Student: The target is a DUF302 domain-containing protein from Pasteurellaceae.

Target sequence: METVEKIKHAVTEKGMKVFTVIDHQAAAKEAGLEMPFSSVVVFGTPKAGTPMMLKSPTLAIDLPIKVLVWEDTKGEVFVTLNDTDTIGKKHGLTEEVYGKLKGAEKLVPTVVTQK

Starting nanobody sequence: QVQLVESGGGSVQAGGSLRLSCAASGNTGSIKNAGWFRQAPGKEREGVAALIISYGLTYYADSVKGRFTVSLDNAKNTVYLQMNSLKPEDTALYYCAAGNNITIRLRTGFLGFDYWGQGTQVTVSA

In silico complex, binder last:
């Protein structure tokens, strides 16, 4: 949970919007199931995303940017990111176009590895 | 499948330098992360240096900052570890590692990896 709040704070400081946090553990519990902590922080800006989606409407299925914070069965905490090159290629975009997503996504590894 | 082969280990006097190489073969296009770990006798394996390829970010253990440099040669699918100003405390079996996902383990601040090499021994004598 502390890691999720750290990411939310960092992206907000850079002028991005946190659209939602998807809490998979809470959803599992509501369904009567158990799983370790797993939350997805969904963030971005329309200014960066809209031109890309106009070029390739199907990109919208993979936006906004998502970062997973999760815990394994031994209690170790991890942060997992999407690979922007894979997403861009999936939707037929060039690196010139989707490269702006790389800048926004780079913030997260920097923040979570700082002390 | 990805195979990792380390080379460049050996013995050197304190203050010396070594350059480790890690050649990747197989489905190398799937690799997102690469790094170096080491394990001295009786100690836990520890992260030394790592990079996230698409972001160009590098990570170093505090004990090696300023002395070690990780780099990538895309054309050769080879990751290097340049080790300068070596100390006896750097003596360990050094492992190359690579991963298909951009995943960070928070306890250590180092990347998570899916593939591991066999290791190359580095011995630094006083």
């Amino acid at each position: 949970m502390e890691t999720v709040e750290k990411i939310k704070h960092a992206v907000t400081e850079k002028g991005m919007k946190v659209f939602t946090v998807i809490d998979h553990q809470a959803a599992a519990k509501e369904a009567g199931l158990e799983m370790p902590f797993s939350s997805v922080v969904v963030f971005g800006t329309p200014k960066a995303g809209t031109p890309m989606m106009l070029k390739s409407p199907t990109l919208a299925i993979d936006l906004p940017i998502k970062v997973l914070v999760w815990e394994d069965t031994k209690g170790e905490v991890f942060v997992t990111l999407n690979d922007t090159d894979t997403i861009g290629k999936k939707h037929g975009l060039t690196e010139e176009v989707y490269g702006k997503l790389k800048g926004a996504e780079k913030l997260v590894p920097t923040v979570v590895t700082q002390k | 499948q990805v195979q990792l082969v380390e080379s460049g280990g050996g013995s050197v006097q304190a203050g010396g330098s070594l350059r480790l190489s890690c050649a990747a073969s197989g489905n190398t296009g799937s690799i997102k992360n690469a790094g170096w770990f080491r394990q001295a006798p009786g100690k836990e394996r520890e992260g030394v240096a790592a990079l996230i390829i698409s972001y160009g970010l590098t990570y170093y253990a505090d004990s090696v900052k300023g002395r070690f440099t990780v780099s990538l040669d895309n054309a050769k699918n080879t990751v290097y570890l340049q080790m300068n100003s070596l100390k006896p405390e750097d003596t360990a079996l050094y492992y190359c590692a690579a991963g298909n996902n951009i995943t960070i383990r928070l306890r250590t601040g180092f990347l998570g990896f899916d593939y591991w090499g066999q290791g190359t021994q580095v011995t630094v004598s006083a």

All structures and changes in binding discussed here are computed predictions, and none is confirmed by measurement.

What does the nanobody substitution p.Leu57Ile do, numbering sequentially along each chain?

Tutor: Predicted affinity stays about level, so the starting design remains the incumbent, the best so far. Leu57 in CDR2 rests against the target's helix residues Lys106 and Pro109. Isoleucine, which branches closer to the backbone, makes no lasting contact, suggesting that this packing contributes little.

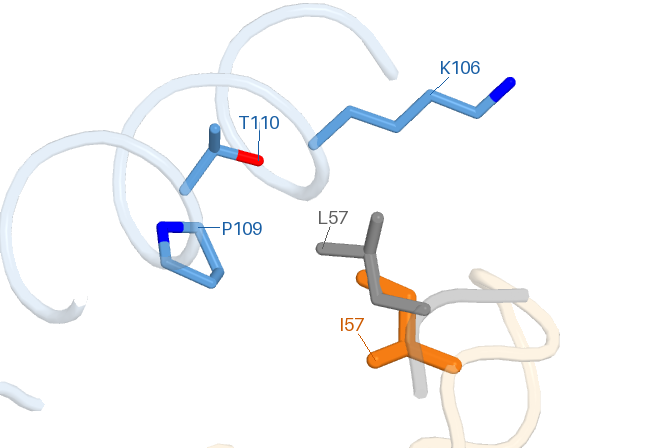
The p.Leu57Ile site, with the old side chain gray, the new one orange, and target residues Lys106, Pro109 and Thr110 blue. Throughout, dashed lines are the polar contacts of just the one model drawn; the text goes by what most predictions agree on, which may be fewer bonds.

Student: What about p.Thr103Asn in CDR3?

Tutor: The predicted effect is neutral. Thr103 lies against Phe78 and hydrogen-bonds to Thr80, both on a target strand. Asparagine is also small and polar, and it keeps both interactions.

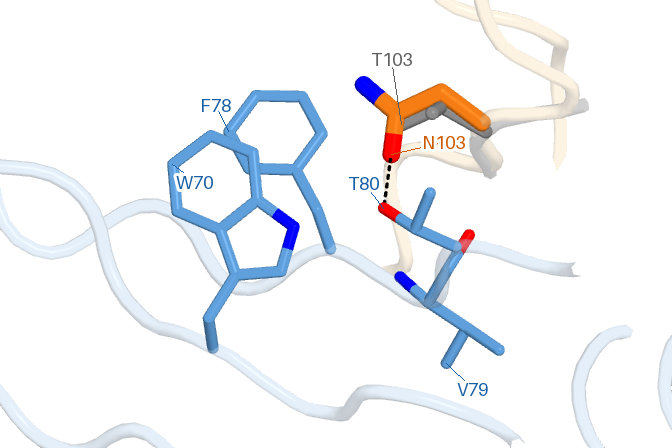
Close-up of p.Thr103Asn with target residues Trp70, Phe78 and Thr80.

Student: And next door, p.Ile102Thr?

Tutor: This variant is predicted to bind worse and is dropped. Ile102 forms a backbone-to-backbone hydrogen bond with the target's Leu81 and nestles against Leu81 and the loop residue Asp83. Threonine keeps the Leu81 interactions but loses Asp83. The backbone bond survives, so the cost probably comes from the smaller, more polar side chain.

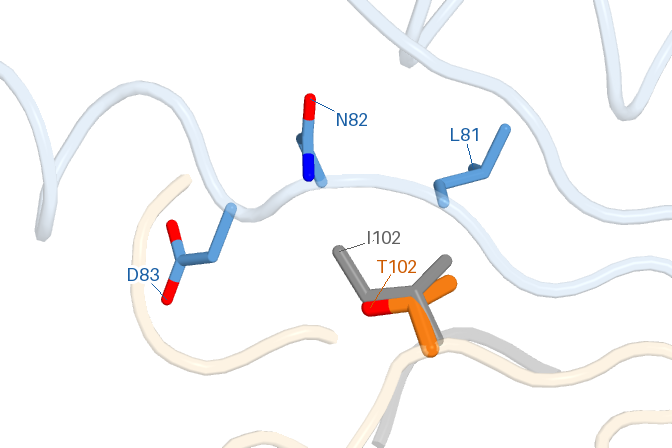
The p.Ile102Thr substitution beside target residues Leu81, Asn82 and Asp83.

Student: How does p.Tyr59Ile fare?

Tutor: It is predicted to bind about as well as the incumbent. The Tyr59 ring in CDR2 reaches Thr113 on the target's helix, whereas the shorter isoleucine has no persistent partner. That contact appears dispensable.

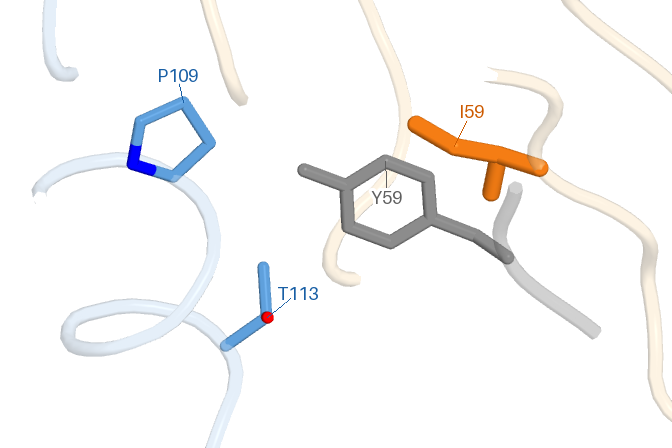
Close-up of p.Tyr59Ile with target residues Pro109 and Thr113.

Student: What does a long, charged side chain do in p.Thr103Arg?

Tutor: Predicted affinity is essentially unchanged. Arginine lies along the target's Phe78 and Thr80 without threonine's hydrogen bond to Thr80. Elsewhere, the nanobody's Tyr55 gains a hydrogen bond to the backbone of target Asn82, with no net advantage.

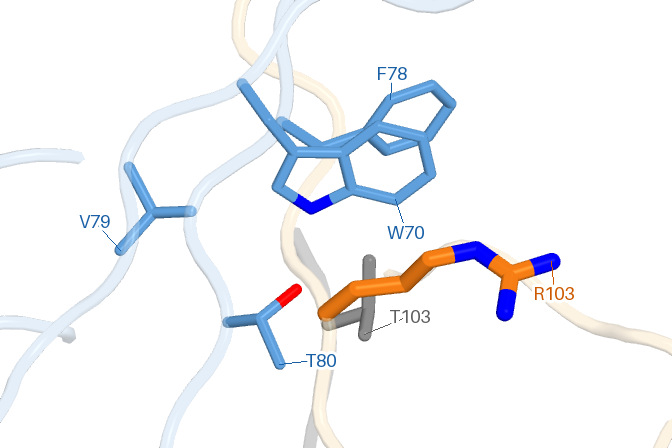
The p.Thr103Arg substitution near target residues Trp70, Phe78 and Thr80.

Student: And p.Leu106Thr, further along CDR3?

Tutor: It is predicted to neither stabilize nor destabilize the complex. Leu106 sits among the target's Thr3, Val77, Val79 and Val112, and its backbone pairs with that of Val77. Threonine keeps the pairing, touches Val77 and Phe78, and adds a hydrogen bond to the Val77 backbone. That bond may offset the lost hydrophobic contact.

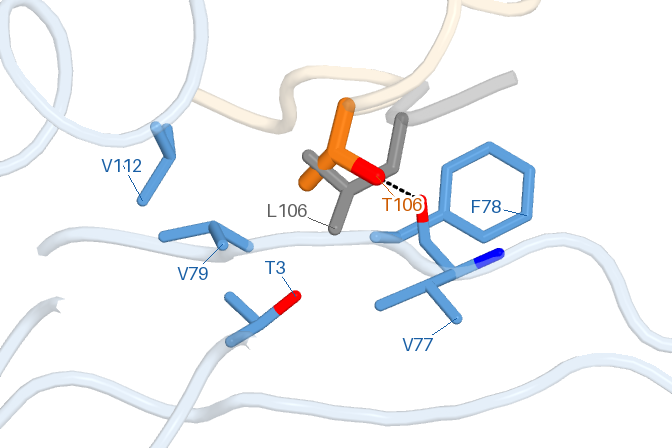
Close-up of p.Leu106Thr with target residues Thr3, Val77, Phe78, Val79 and Val112.

Student: What comes of an aromatic ring, p.Thr103Tyr?

Tutor: The predicted effect is neutral. Tyrosine leans on the target's Phe78 and Thr80, giving up the hydrogen bond to the latter. The nanobody's Tyr55 again bonds to the backbone of target Asn82, and its Arg105 settles against target Glu76, but the incumbent stays.

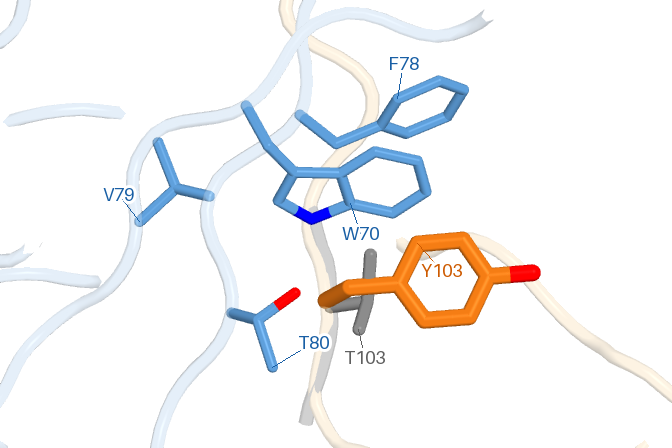
The p.Thr103Tyr substitution with target residues Trp70, Phe78 and Thr80.

Student: And a flexible, nonpolar chain, p.Thr103Met?

Tutor: Again, predicted affinity holds steady. Methionine keeps the contact with target Phe78, loses the bond to Thr80 and reaches Trp70. Very different side chains fare alike here, all touching Phe78, which suggests a tolerant position where the hydrogen bond is optional.

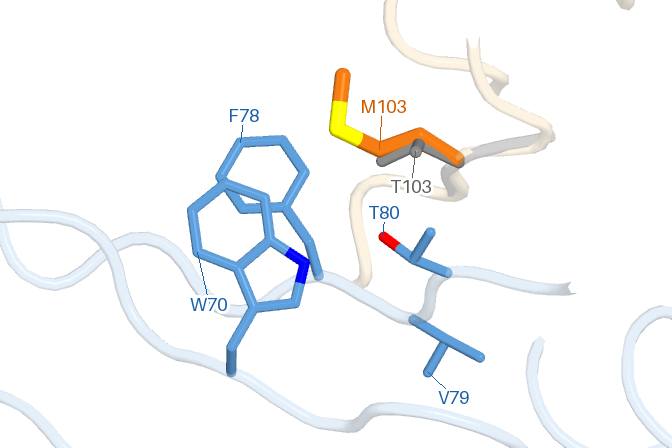
Close-up of p.Thr103Met with target residues Trp70, Phe78 and Thr80.

Student: What happens with p.Arg107Ser?

Tutor: The variant is predicted to bind much like the incumbent. Arg107 in CDR3 lies against the target's Glu76 and forms a salt bridge with it. Serine offers a hydrogen bond instead, so a positive charge seems unnecessary here.

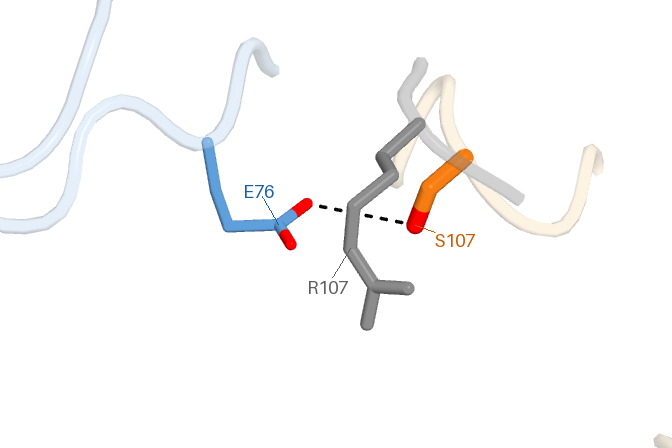
The p.Arg107Ser substitution beside target residue Glu76.

Student: How about p.Ile104Ala?

Tutor: It is predicted to destabilize the complex severely. Ile104 in CDR3 pairs its backbone with Val79 on the target's strand, while its side chain presses against Pro109 and Thr113 on the helix. With alanine, the nanobody cannot be placed reliably on the target, so there are no new contacts to compare. Plausibly, isoleucine's hydrophobic bulk anchors the loop between strand and helix, and a methyl group is too small for that.

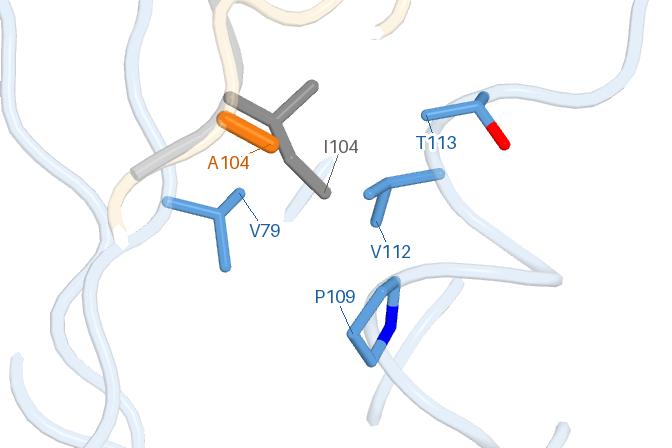
Close-up of p.Ile104Ala with target residues Val79, Pro109, Val112 and Thr113.

Student: What does p.Phe113Met do?

Tutor: Predicted affinity rises, and this variant becomes the incumbent. Neither phenylalanine nor methionine at this CDR3 position stays in contact with the target. The nanobody's Tyr55 gains the bond to the backbone of target Asn82, but that also appears in neutral variants, so the contacts do not explain the gain. An effect on the loop's shape is one possibility.

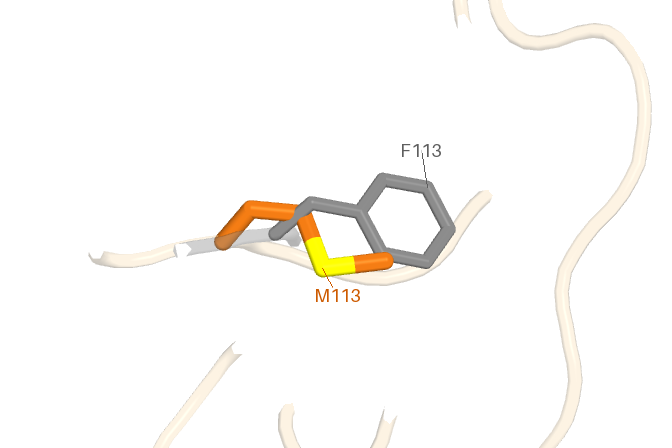
The p.Phe113Met site, with no target residue close enough to be drawn.

Student: On that background, what about p.Gly112Val?

Tutor: It is predicted to stabilize the complex, and it joins p.Phe113Met in the incumbent. The nanobody's Gly112 has no lasting target contact, whereas valine meets the ring of target Phe78. In CDR2, Tyr55 gains a hydrogen bond to target Thr84, while Leu57 and Tyr59 regain their starting contacts with target Lys106 and Thr113, respectively. Valine may help by covering a hydrophobic surface, by stiffening CDR3, or both.

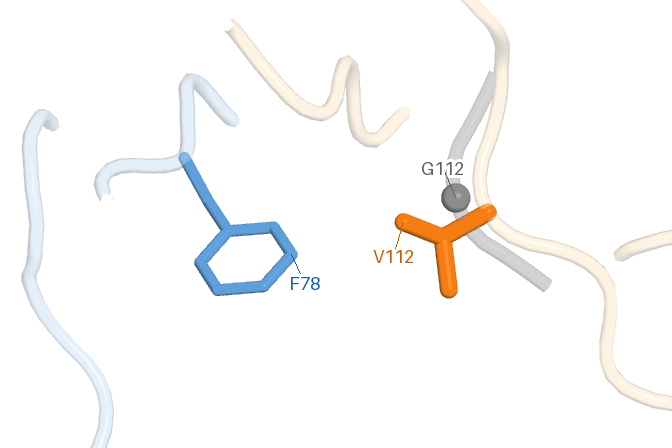
Close-up of p.Gly112Val with target residue Phe78.

Student: And its neighbor, p.Leu111Pro?

Tutor: The predicted effect is positive, so this substitution is carried forward too. Neither leucine nor proline engages the target consistently. The nanobody even loses a hydrogen bond from the Tyr55 backbone to target Lys106, and Ile104's contact with target Thr113. The contacts therefore offer no explanation, though proline's restricted backbone might favor the loop's bound shape.

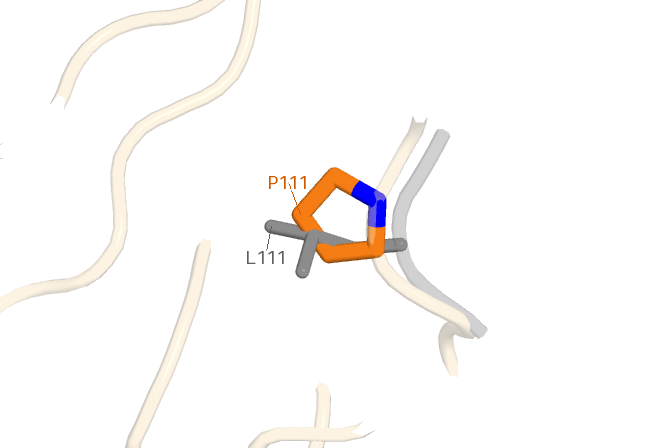
The p.Leu111Pro site, where no target residue lies near enough to be shown.

Student: How does p.Arg107Ala compare with this incumbent?

Tutor: Predicted affinity is about the same, and the substitution is not kept. The salt bridge to target Glu76 disappears, and alanine only grazes that residue. Since its side chain cannot hydrogen-bond as serine's does, even a polar contact seems optional here.

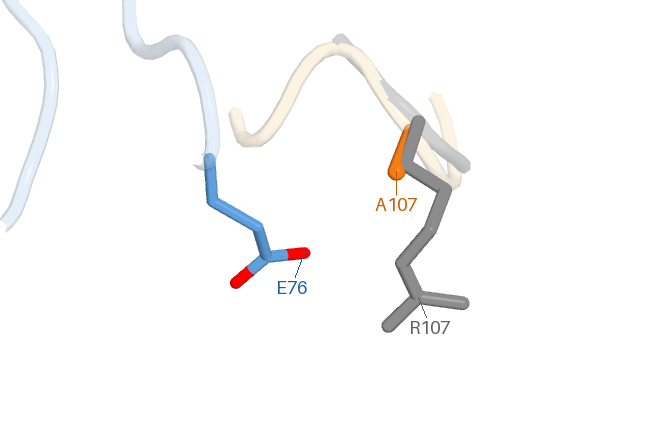
Close-up of p.Arg107Ala with target residue Glu76.

Student: What about the nearby arginine, with p.Arg105Asn?

Tutor: That variant is predicted to bind neither better nor worse. Arg105 in CDR3 lies across the target's Glu76 and Phe78 and forms a salt bridge with Glu76. Asparagine keeps the Phe78 contact and hydrogen-bonds to Glu76, apparently an adequate replacement.

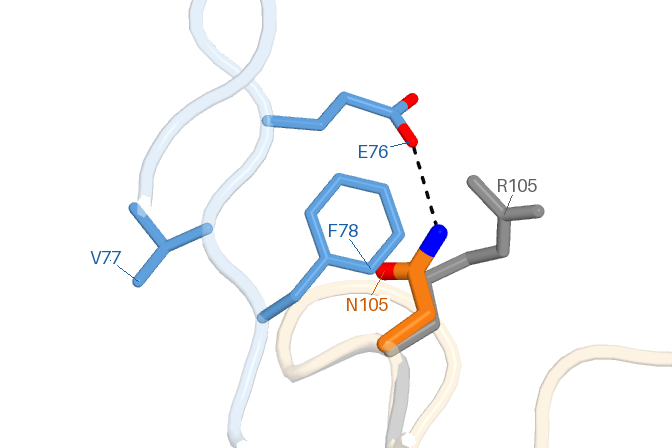
The p.Arg105Asn substitution near target residues Glu76, Val77 and Phe78.

Student: And p.Gly109Tyr?

Tutor: The predicted effect is neutral. Gly109 in CDR3 merely brushes the target's Thr113, while tyrosine rests against it. There seems to be room for a ring, but the added contact brings no evident benefit.

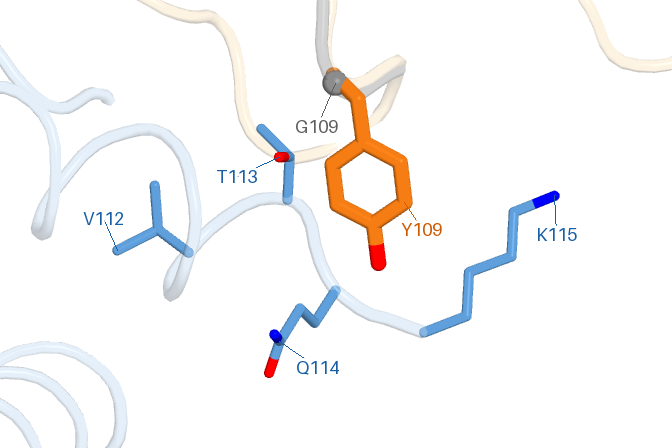
Close-up of p.Gly109Tyr with target residues Val112, Thr113, Gln114 and Lys115.

Student: What does p.Arg107Thr give?

Tutor: Predicted affinity hardly moves, so the incumbent stands. Threonine loses the salt bridge and scarcely reaches target Glu76, and the nanobody's Arg105 no longer packs closely against that residue. As with serine and alanine, this suggests that the bridge from position 107 adds little, perhaps because water competes for the charges.

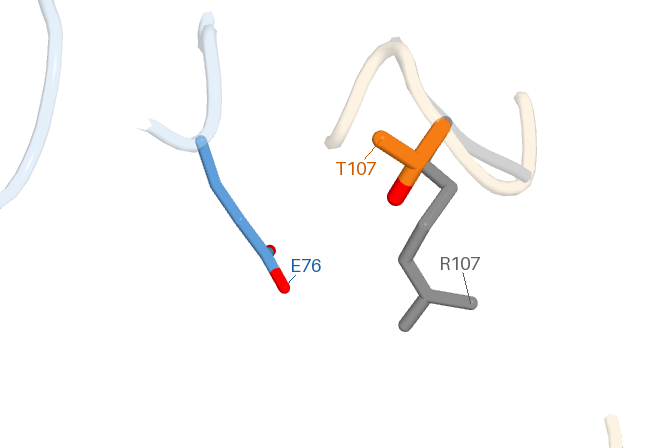
The p.Arg107Thr substitution beside target residue Glu76.

Student: Which design is best overall?

Tutor: The one carrying p.Leu111Pro/p.Gly112Val/p.Phe113Met. It is predicted to bind far better than the starting nanobody, and its interface is modelled with confidence.

Final sequence: QVQLVESGGGSVQAGGSLRLSCAASGNTGSIKNAGWFRQAPGKEREGVAALIISYGLTYYADSVKGRFTVSLDNAKNTVYLQMNSLKPEDTALYYCAAGNNITIRLRTGFPVMDYWGQGTQVTVSA

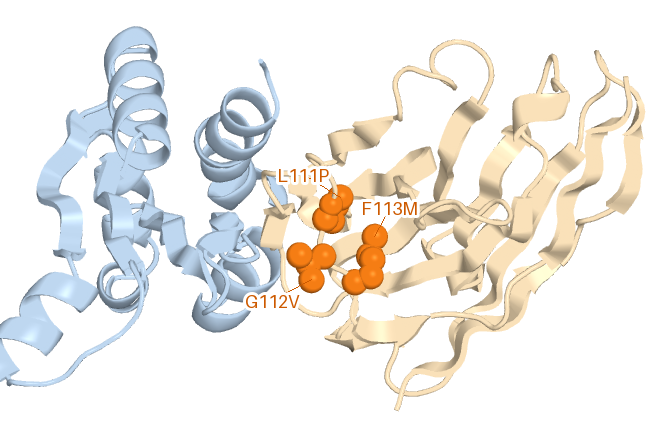
The whole final complex, with the target pale blue, the nanobody pale orange and the side chains of p.Leu111Pro/p.Gly112Val/p.Phe113Met as orange spheres.

Student: So what does this target want from a binder?

Tutor: The predictions favor a CDR3 that runs along the target's strand, with the backbones of nanobody residues 102, 104 and 106 bonded to target Leu81, Val79 and Val77. They favor hydrophobic bulk at 102 and especially 104, supplied here by isoleucine, while 106 accepts leucine or threonine. Further along the loop they favor valine at 112, against target Phe78, flanked by proline at 111 and methionine at 113, which probably act indirectly.

The nanobody's Lys32 forms a salt bridge with target Asp83, and its Ser54 and Tyr55 hydrogen-bond to Asp83 and Glu105, respectively, though no variant tests those positions. Nanobody positions 57, 59, 103, 105, 107 and 109 tolerate the substitutions tried, one at a time, without improving. What the predictions warn against is trading the isoleucines at 102 and 104 for smaller or more polar side chains.